# Nanobody mutations at the surface of a bacterial chemotaxis protein

The target is a bacterial chemotaxis protein.

Target sequence: MKEFIEYLTRQIDAGRDDIMALEKDGRQDDADFAKVRTNIYEVCRTVTNALKDRPNAGAGAVKAQLERFRTAWQAALDKAREHGDARNIVVEETKLAALADVAAHFPEADR

Starting nanobody, numbered sequentially like the target: QVQLQESGGGLVQAGGSLRLSCAASGSISDDDWWTWYRQAPGKQREWVATMFGDGDAGYASSVEGRFTLSRDNAKNTVYLQMNSLKPEDTAVYYCNLLKDFNLYWGQGTQVTVSS

Structure prediction before any mutation:
């Protein structure tokens, strides 16, 4: 878990730098999507910190919560596509891509 | 869209106590998690404590035993009781709500602990 939290923290810090640079260049739409992506790493770090030491939780509960996010955001993406909501399609795709990266770095063993 | 309003910050001497409040607009369910973060000048935002939907709470080791979360579901409000405050607790404290799988942030409230 410690290494996973450090990875999430690095992604949050990198995302904040990206947002700052994009806003400085006047690229507000790009900055807004970087904020969406960075927020996913923040959500995942919050969940991880909150659950890692909970008596009946730990890594298994973190993984389960991330899967609940994936399911909910996939449903939101499906709904956005059904309604032709172009902006929300990009938002939900951004969330799912960030979550996939988080999941790829999630420890499979008890850490 | 959920809006969060923090209050209760201020200046206090070391060893003192403060109670922070965070009120949410709209209904809050048992699936929603309340979190406090804090950020001292020049430092990264630090997780402090989370109130889970079932009413149980988790705390960072740096505050465990000194800080206590509680909530009032009728008022959609969470409280952070901070006792035995130390200069190291000086920070802007941010309320955060994980609702419908999204994070919502408050604007923060300053807590300053003088030695």
């Amino acid at each position: 878990m410690k290494e996973f939290i450090e990875y999430l923290t690095r992604q949050i810090d990198a995302g904040r730098d990206d947002i700052m640079a994009l806003e400085k260049d006047g690229r507000q739409d790009d900055a807004d999507f970087a904020k969406v992506r960075t927020n996913i790493y923040e959500v995942c770090r919050t969940v991880t910190n909150a659950l890692k030491d909970r008596p009946n939780a730990g890594a298994g509960a973190v993984k389960a919560q991330l899967e609940r996010f994936r399911t909910a955001w996939q449903a939101a993406l499906d709904k956005a596509r059904e309604h032709g909501d172009a902006r929300n399609i990009v938002v939900e795709e951004t969330k799912l891509a960030a979550l996939a990266d988080v999941a790829a770095h999630f420890p499979e063993a008890d850490r | 869209q959920v809006q969060l309003q923090e209050s209760g910050g201020g200046l206090v001497q070391a060893g003192g106590s403060l109670r922070l409040s965070c009120a949410a607009s709209g209904s809050i369910s048992d699936d929603d998690w309340w979190t406090w973060y804090r950020q001292a000048p020049g430092k990264q935002r630090e997780w402090v404590a989370t109130m889970f939907g079932d009413g149980d709470a988790g705390y960072a080791s740096s505050v465990e035993g000194r800080f206590t979360l509680s909530r009032d579901n009728a008022k959609n409000t969470v409280y952070l009781q901070m006792n035995s405050l130390k200069p190291e607790d000086t920070a802007v404290y941010y309320c955060n709500l994980l609702k419908d799988f999204n994070l919502y942030w408050g604007q923060g409230t300053q807590v300053t602990v003088s030695s």

All structures and binding effects here are computed, so however plausible they look, they are predictions and not measurements.

## The CDR2 and CDR3 loops

The first design is D56E+F101E. The binder's Asp56 forms a salt bridge with target Arg54, while Phe101 rests against target Arg68, Phe69 and Ala72. The modelled interaction stays about as strong, and the parent sequence is kept. Glu56 preserves the bridge, and Glu101 lies against target Phe69, Ala72 and Trp73, with a backbone hydrogen bond to the last.

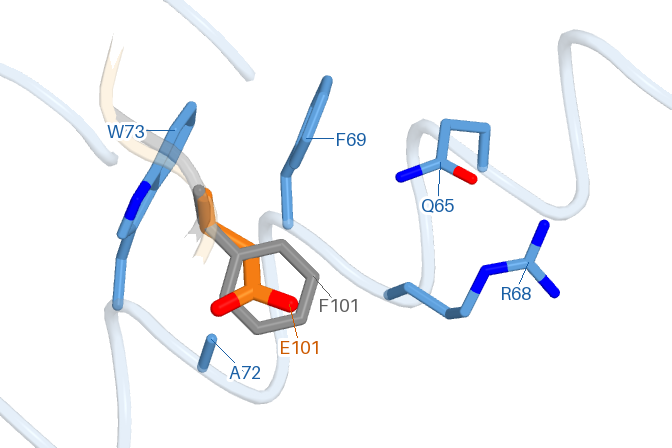
F101E beside target Arg68, Phe69, Ala72 and Trp73, with the old side chain gray, the new one orange and the target blue. Throughout, dashed lines are the polar contacts of just the one model drawn; the text counts only contacts that most of the models share.

F52Q+F101M replaces the same ring along with binder Phe52, which covers target Ala50, Leu51 and Arg54. This is a poorer predicted binder. Met101 reaches target Phe69 and Trp73, but Gln52 finds no lasting contact, and binder Asp54 loses its salt bridge to target Arg54. A polar amide may be a poor cover for that largely nonpolar patch.

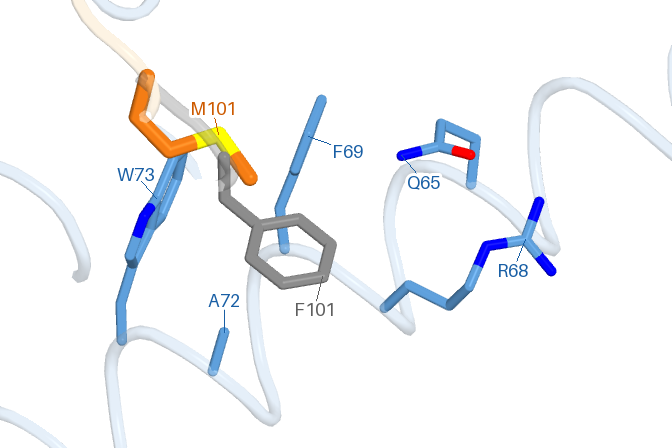
F101M near target Phe69 and Trp73.

L103T shortens a leucine that touches target Glu42 and Val43. Predicted binding hardly moves, so the leucine stays. Thr103 keeps Val43 and hydrogen-bonds to target Asn39, perhaps an even trade of nonpolar contact for polar.

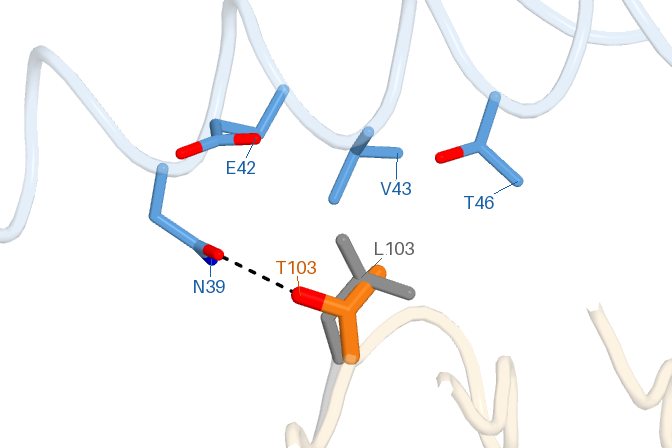
L103T among target Asn39, Glu42 and Val43.

G58A+N102W enlarges two binder residues: Gly58 has no stable contact, and Asn102 only grazes target Lys95. The modelled interaction gets much stronger, and this becomes the parent sequence. Ala58 meets target Asp53 and Arg54, while Trp102 spreads across target Val36, Asn39 and Lys95. Both probably bury surface that was going unused, though their shares cannot be separated.

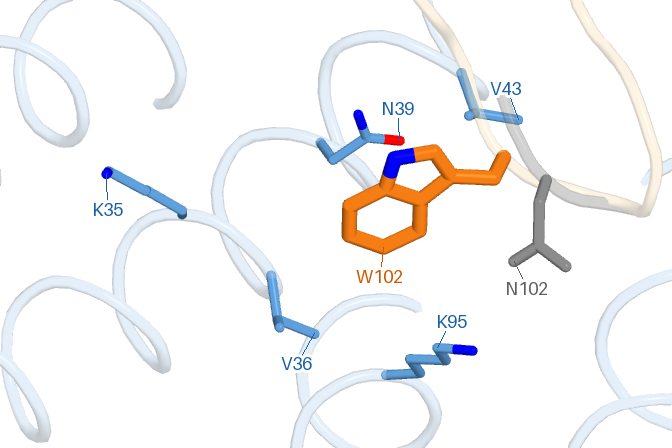
N102W against target Val36, Asn39 and Lys95.

In T50G+F101I, the binder gives up Thr50, which touches target Ala50, and Phe101, now against target Phe69, Ala72 and Trp73. The design is far less likely to bind, by the model, and has no reliable placement on the target. Glycine may leave a gap, or branched isoleucine may fit badly, but there are no trustworthy contacts to tell us.

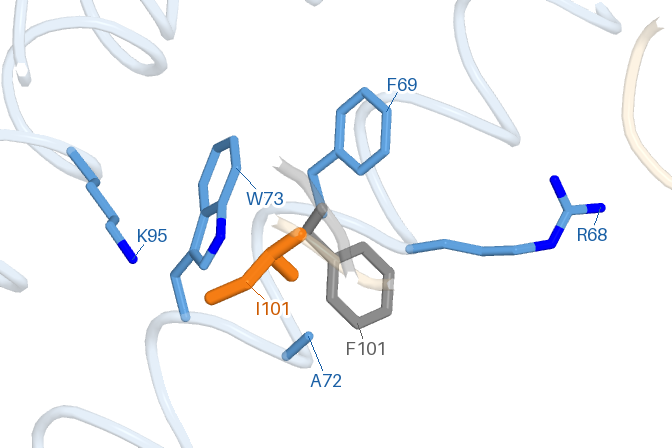
F101I, laid onto the parent's pose, near target Phe69, Ala72 and Trp73.

D56E+L103T combines two earlier mutations. Binder Asp56 bridges to target Arg54; Leu103 touches target Glu42 and Thr46 and makes a backbone hydrogen bond with Asn39. The pair is predicted to stabilize the complex, and both mutations carry forward. The longer Glu56 lies along Arg54 while keeping the bridge, and Thr103 touches target Val43 and adds a side-chain hydrogen bond to Asn39. Neither appeared to help earlier, so the benefit may depend on their pairing or on the new parent.

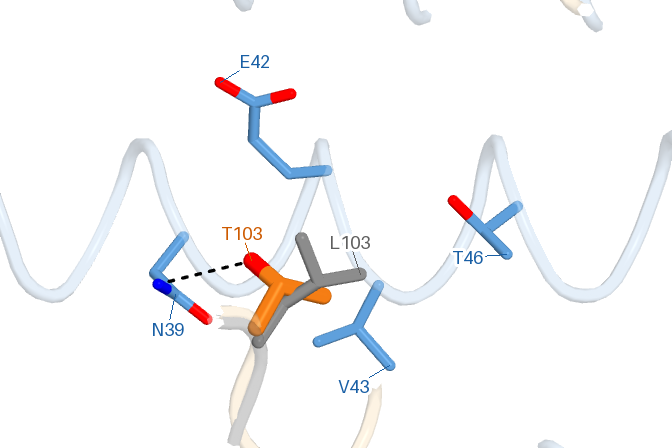
L103T beside target Asn39, Glu42, Val43 and Thr46.

F101M now comes alone, replacing the ring against target Phe69, Ala72 and Trp73. The modelled interface improves, and Met101 joins the parent sequence. Its partners are unchanged, so the contacts do not explain the gain, though a flexible chain might settle more comfortably among aromatic rings. This also casts suspicion on F52Q for the earlier loss.

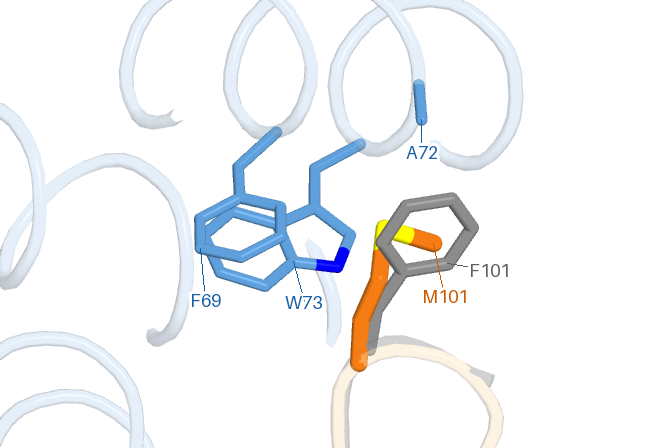
F101M against target Phe69, Ala72 and Trp73.

## Around target Thr46

D54E+N96K lengthens binder Asp54, a salt-bridge partner of target Arg54, and puts a charge at binder Asn96, which just brushes target Thr46. The result is a far poorer predicted binder, with no dependable bound structure. Lysine could be hard to accommodate in a tight spot, but either mutation may be responsible.

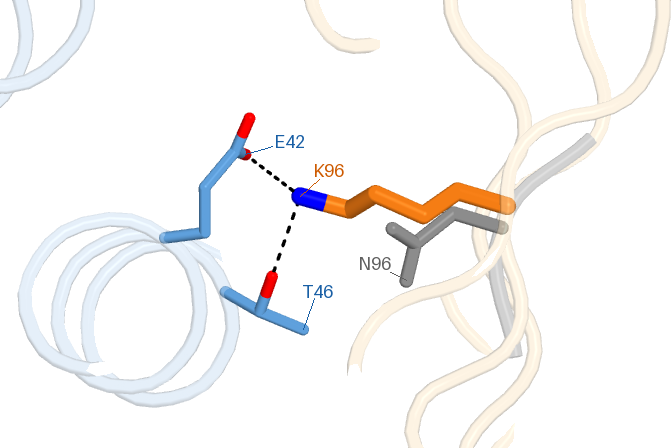
N96K near target Glu42 and Thr46.

N96H changes only that asparagine at the fringe of target Thr46. The modelled interaction gets weaker. His96 both touches and hydrogen-bonds to Thr46, but binder Thr35 loses its contact there. The ring may be crowding its neighbor, a reminder that an extra hydrogen bond need not be a net gain.

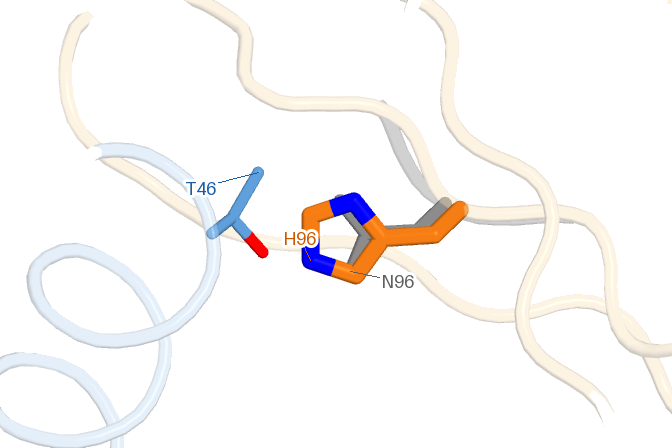
N96H next to target Thr46.

T35S trims a methyl group from that neighbor, which also leans on target Thr46. The model sees little difference, and the parent sequence stands. Ser35 scarcely reaches Thr46, while binder Trp105 gains a hydrogen bond to target Glu42. The methyl's contribution seems small or easily offset.

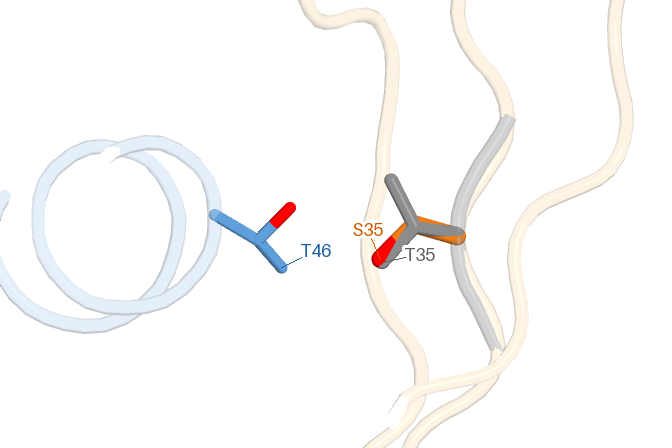
T35S next to target Thr46.

## Around target Arg54

F52L+E56P alters binder Phe52, over target Ala50, Leu51 and Arg54, and Glu56, which lies along Arg54 and pairs with its charge. The modelled interface deteriorates sharply. Neither new residue holds a contact, and binder Trp47 loses target Ala50 and Asp53. Proline cannot form the salt bridge and may distort the loop, while leucine lacks the ring's broad face.

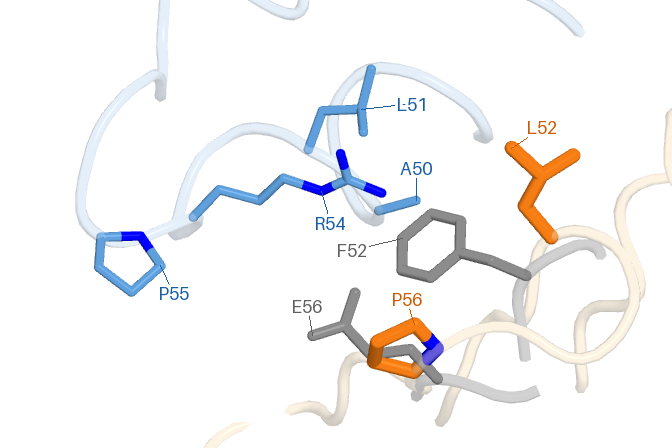
F52L+E56P near target Ala50, Leu51 and Arg54.

D54F+A57P replaces the other acid bridging to target Arg54, along with binder Ala57, which skims target Pro55. The combination is predicted to destabilize the complex. Neither replacement engages the target, and binder Glu56 also lets go of Arg54. Losing both salt bridges is a likely cost, possibly with proline reshaping the loop.

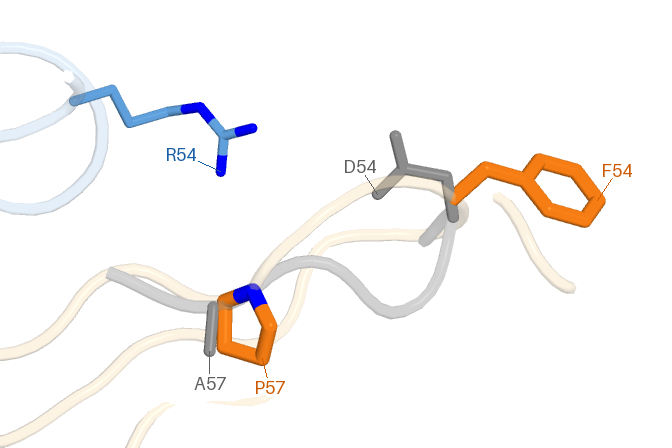
D54F+A57P near target Arg54.

## The Val36–Asn39 patch and its CDR2 counterpart

W102N+T103L restores two starting residues. Binder Trp102 covers target Val36 and Asn39, while Thr103 hydrogen-bonds to Asn39 and touches Val43. Binding is far less likely, by the model. Asn102 makes no lasting contact, and Leu103 returns to target Glu42 and Val43 without the hydrogen bonds, leaving Asn39 with neither partner.

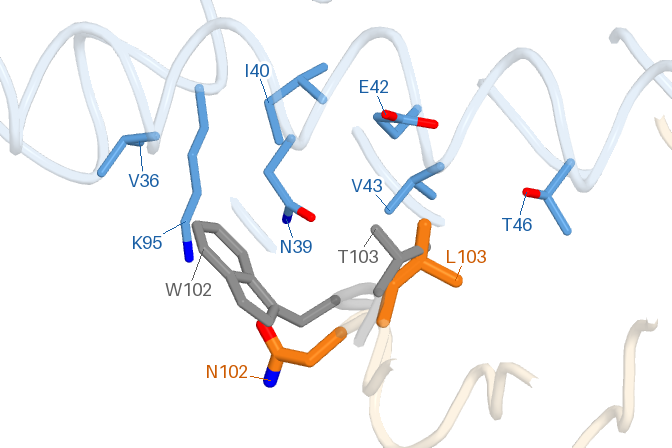
W102N+T103L near target Val36, Asn39, Glu42 and Val43.

F52L+W102Q removes two binder rings, one over target Ala50, Leu51 and Arg54 and the other over Val36 and Asn39. The modelled interaction gets much weaker. Leu52 keeps Leu51 and Arg54 but misses Ala50, and Gln102 hardly reaches Asn39. Both patches probably lose buried surface.

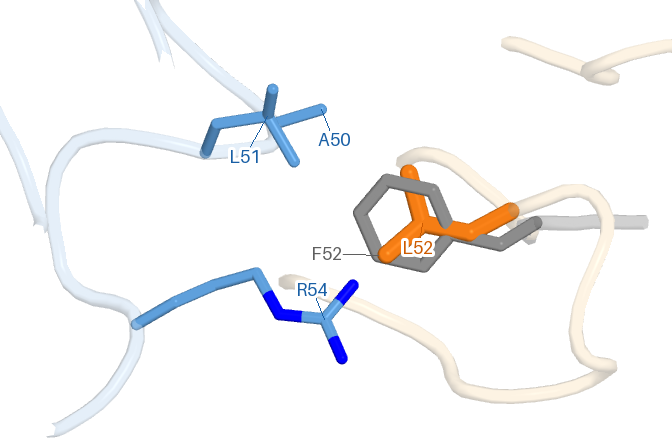
F52L beside target Ala50, Leu51 and Arg54.

F52Y+W102S changes the residues over those same patches, adding a hydroxyl to one and shrinking the other. It is a much poorer predicted binder. Tyr52 retains the phenylalanine's partners and hydrogen-bonds to the backbone of target Ala50, whereas Ser102 only skims target Asn39 and Val43. That makes the missing tryptophan the likelier cause.

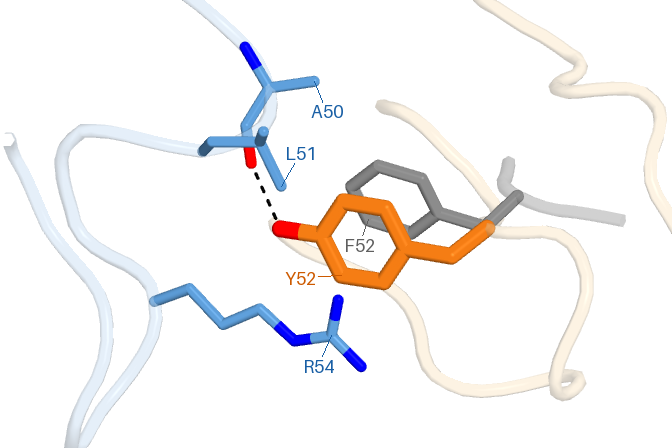
F52Y against target Ala50, Leu51 and Arg54.

E56D+W102N shortens the binder's glutamate along target Arg54 and replaces its tryptophan over target Val36 and Asn39. This is predicted to destabilize the complex severely. Asp56 keeps the salt bridge but no longer lies along the arginine, and Asn102 makes only glancing contact with target Asn39 and Val43. Every design that removes Trp102 falls a long way, which suggests it matters greatly, although each carries a second mutation.

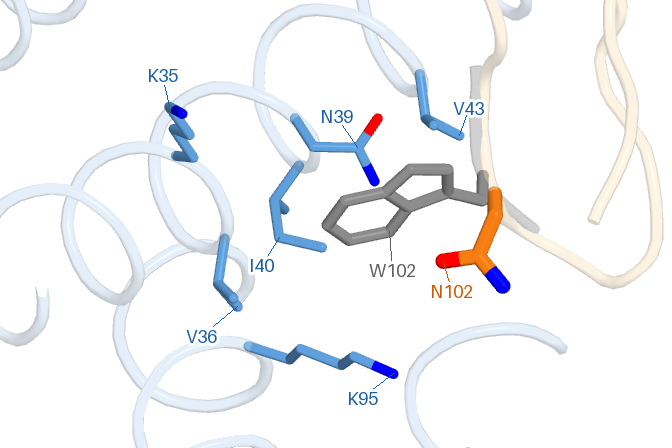
W102N near target Val36, Asn39 and Val43.

## What the predictions favor

The best design is G58A+N102W+D56E+L103T+F101M, a far better predicted binder than the start, with a confidently modelled interface.

Final sequence: QVQLQESGGGLVQAGGSLRLSCAASGSISDDDWWTWYRQAPGKQREWVATMFGDGEAAYASSVEGRFTLSRDNAKNTVYLQMNSLKPEDTAVYYCNLLKDMWTYWGQGTQVTVSS

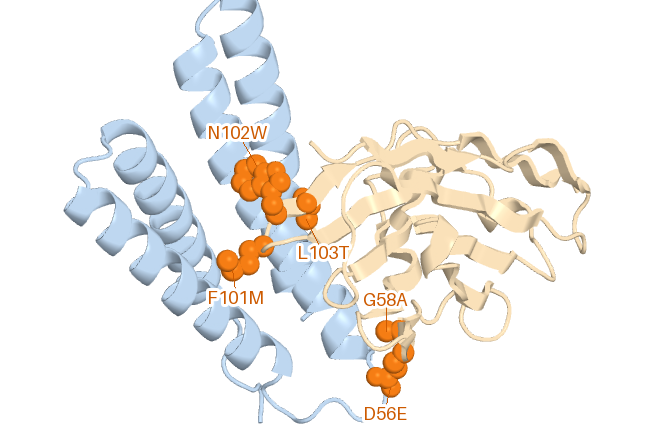
The final complex, with the target pale blue, the binder pale orange and the mutated side chains as orange spheres.

In CDR3, the predictions favor a large aromatic at binder position 102 to cover target Val36 and Asn39, with threonine at 103 to hydrogen-bond to Asn39. Methionine is preferred to phenylalanine at 101, against target Phe69, Ala72 and Trp73.

In CDR2, they favor an aromatic ring at 52 over target Ala50, Leu51 and Arg54, with Asp54 and Glu56 pairing with that arginine and Ala58 alongside. Binder Trp33, Tyr37 and Trp47, never mutated here, supply further contacts along the target's stretch from Arg45 to Asp53.

The model argues against small or polar replacements for binder Trp102, nonaromatic residues at 52, and larger residues at 96 beside target Thr46. Prolines at 56 or 57 and the T50G+F101I pair also look best avoided. Most of these warnings come from paired mutations, so they are firmer for the combinations than for any one residue.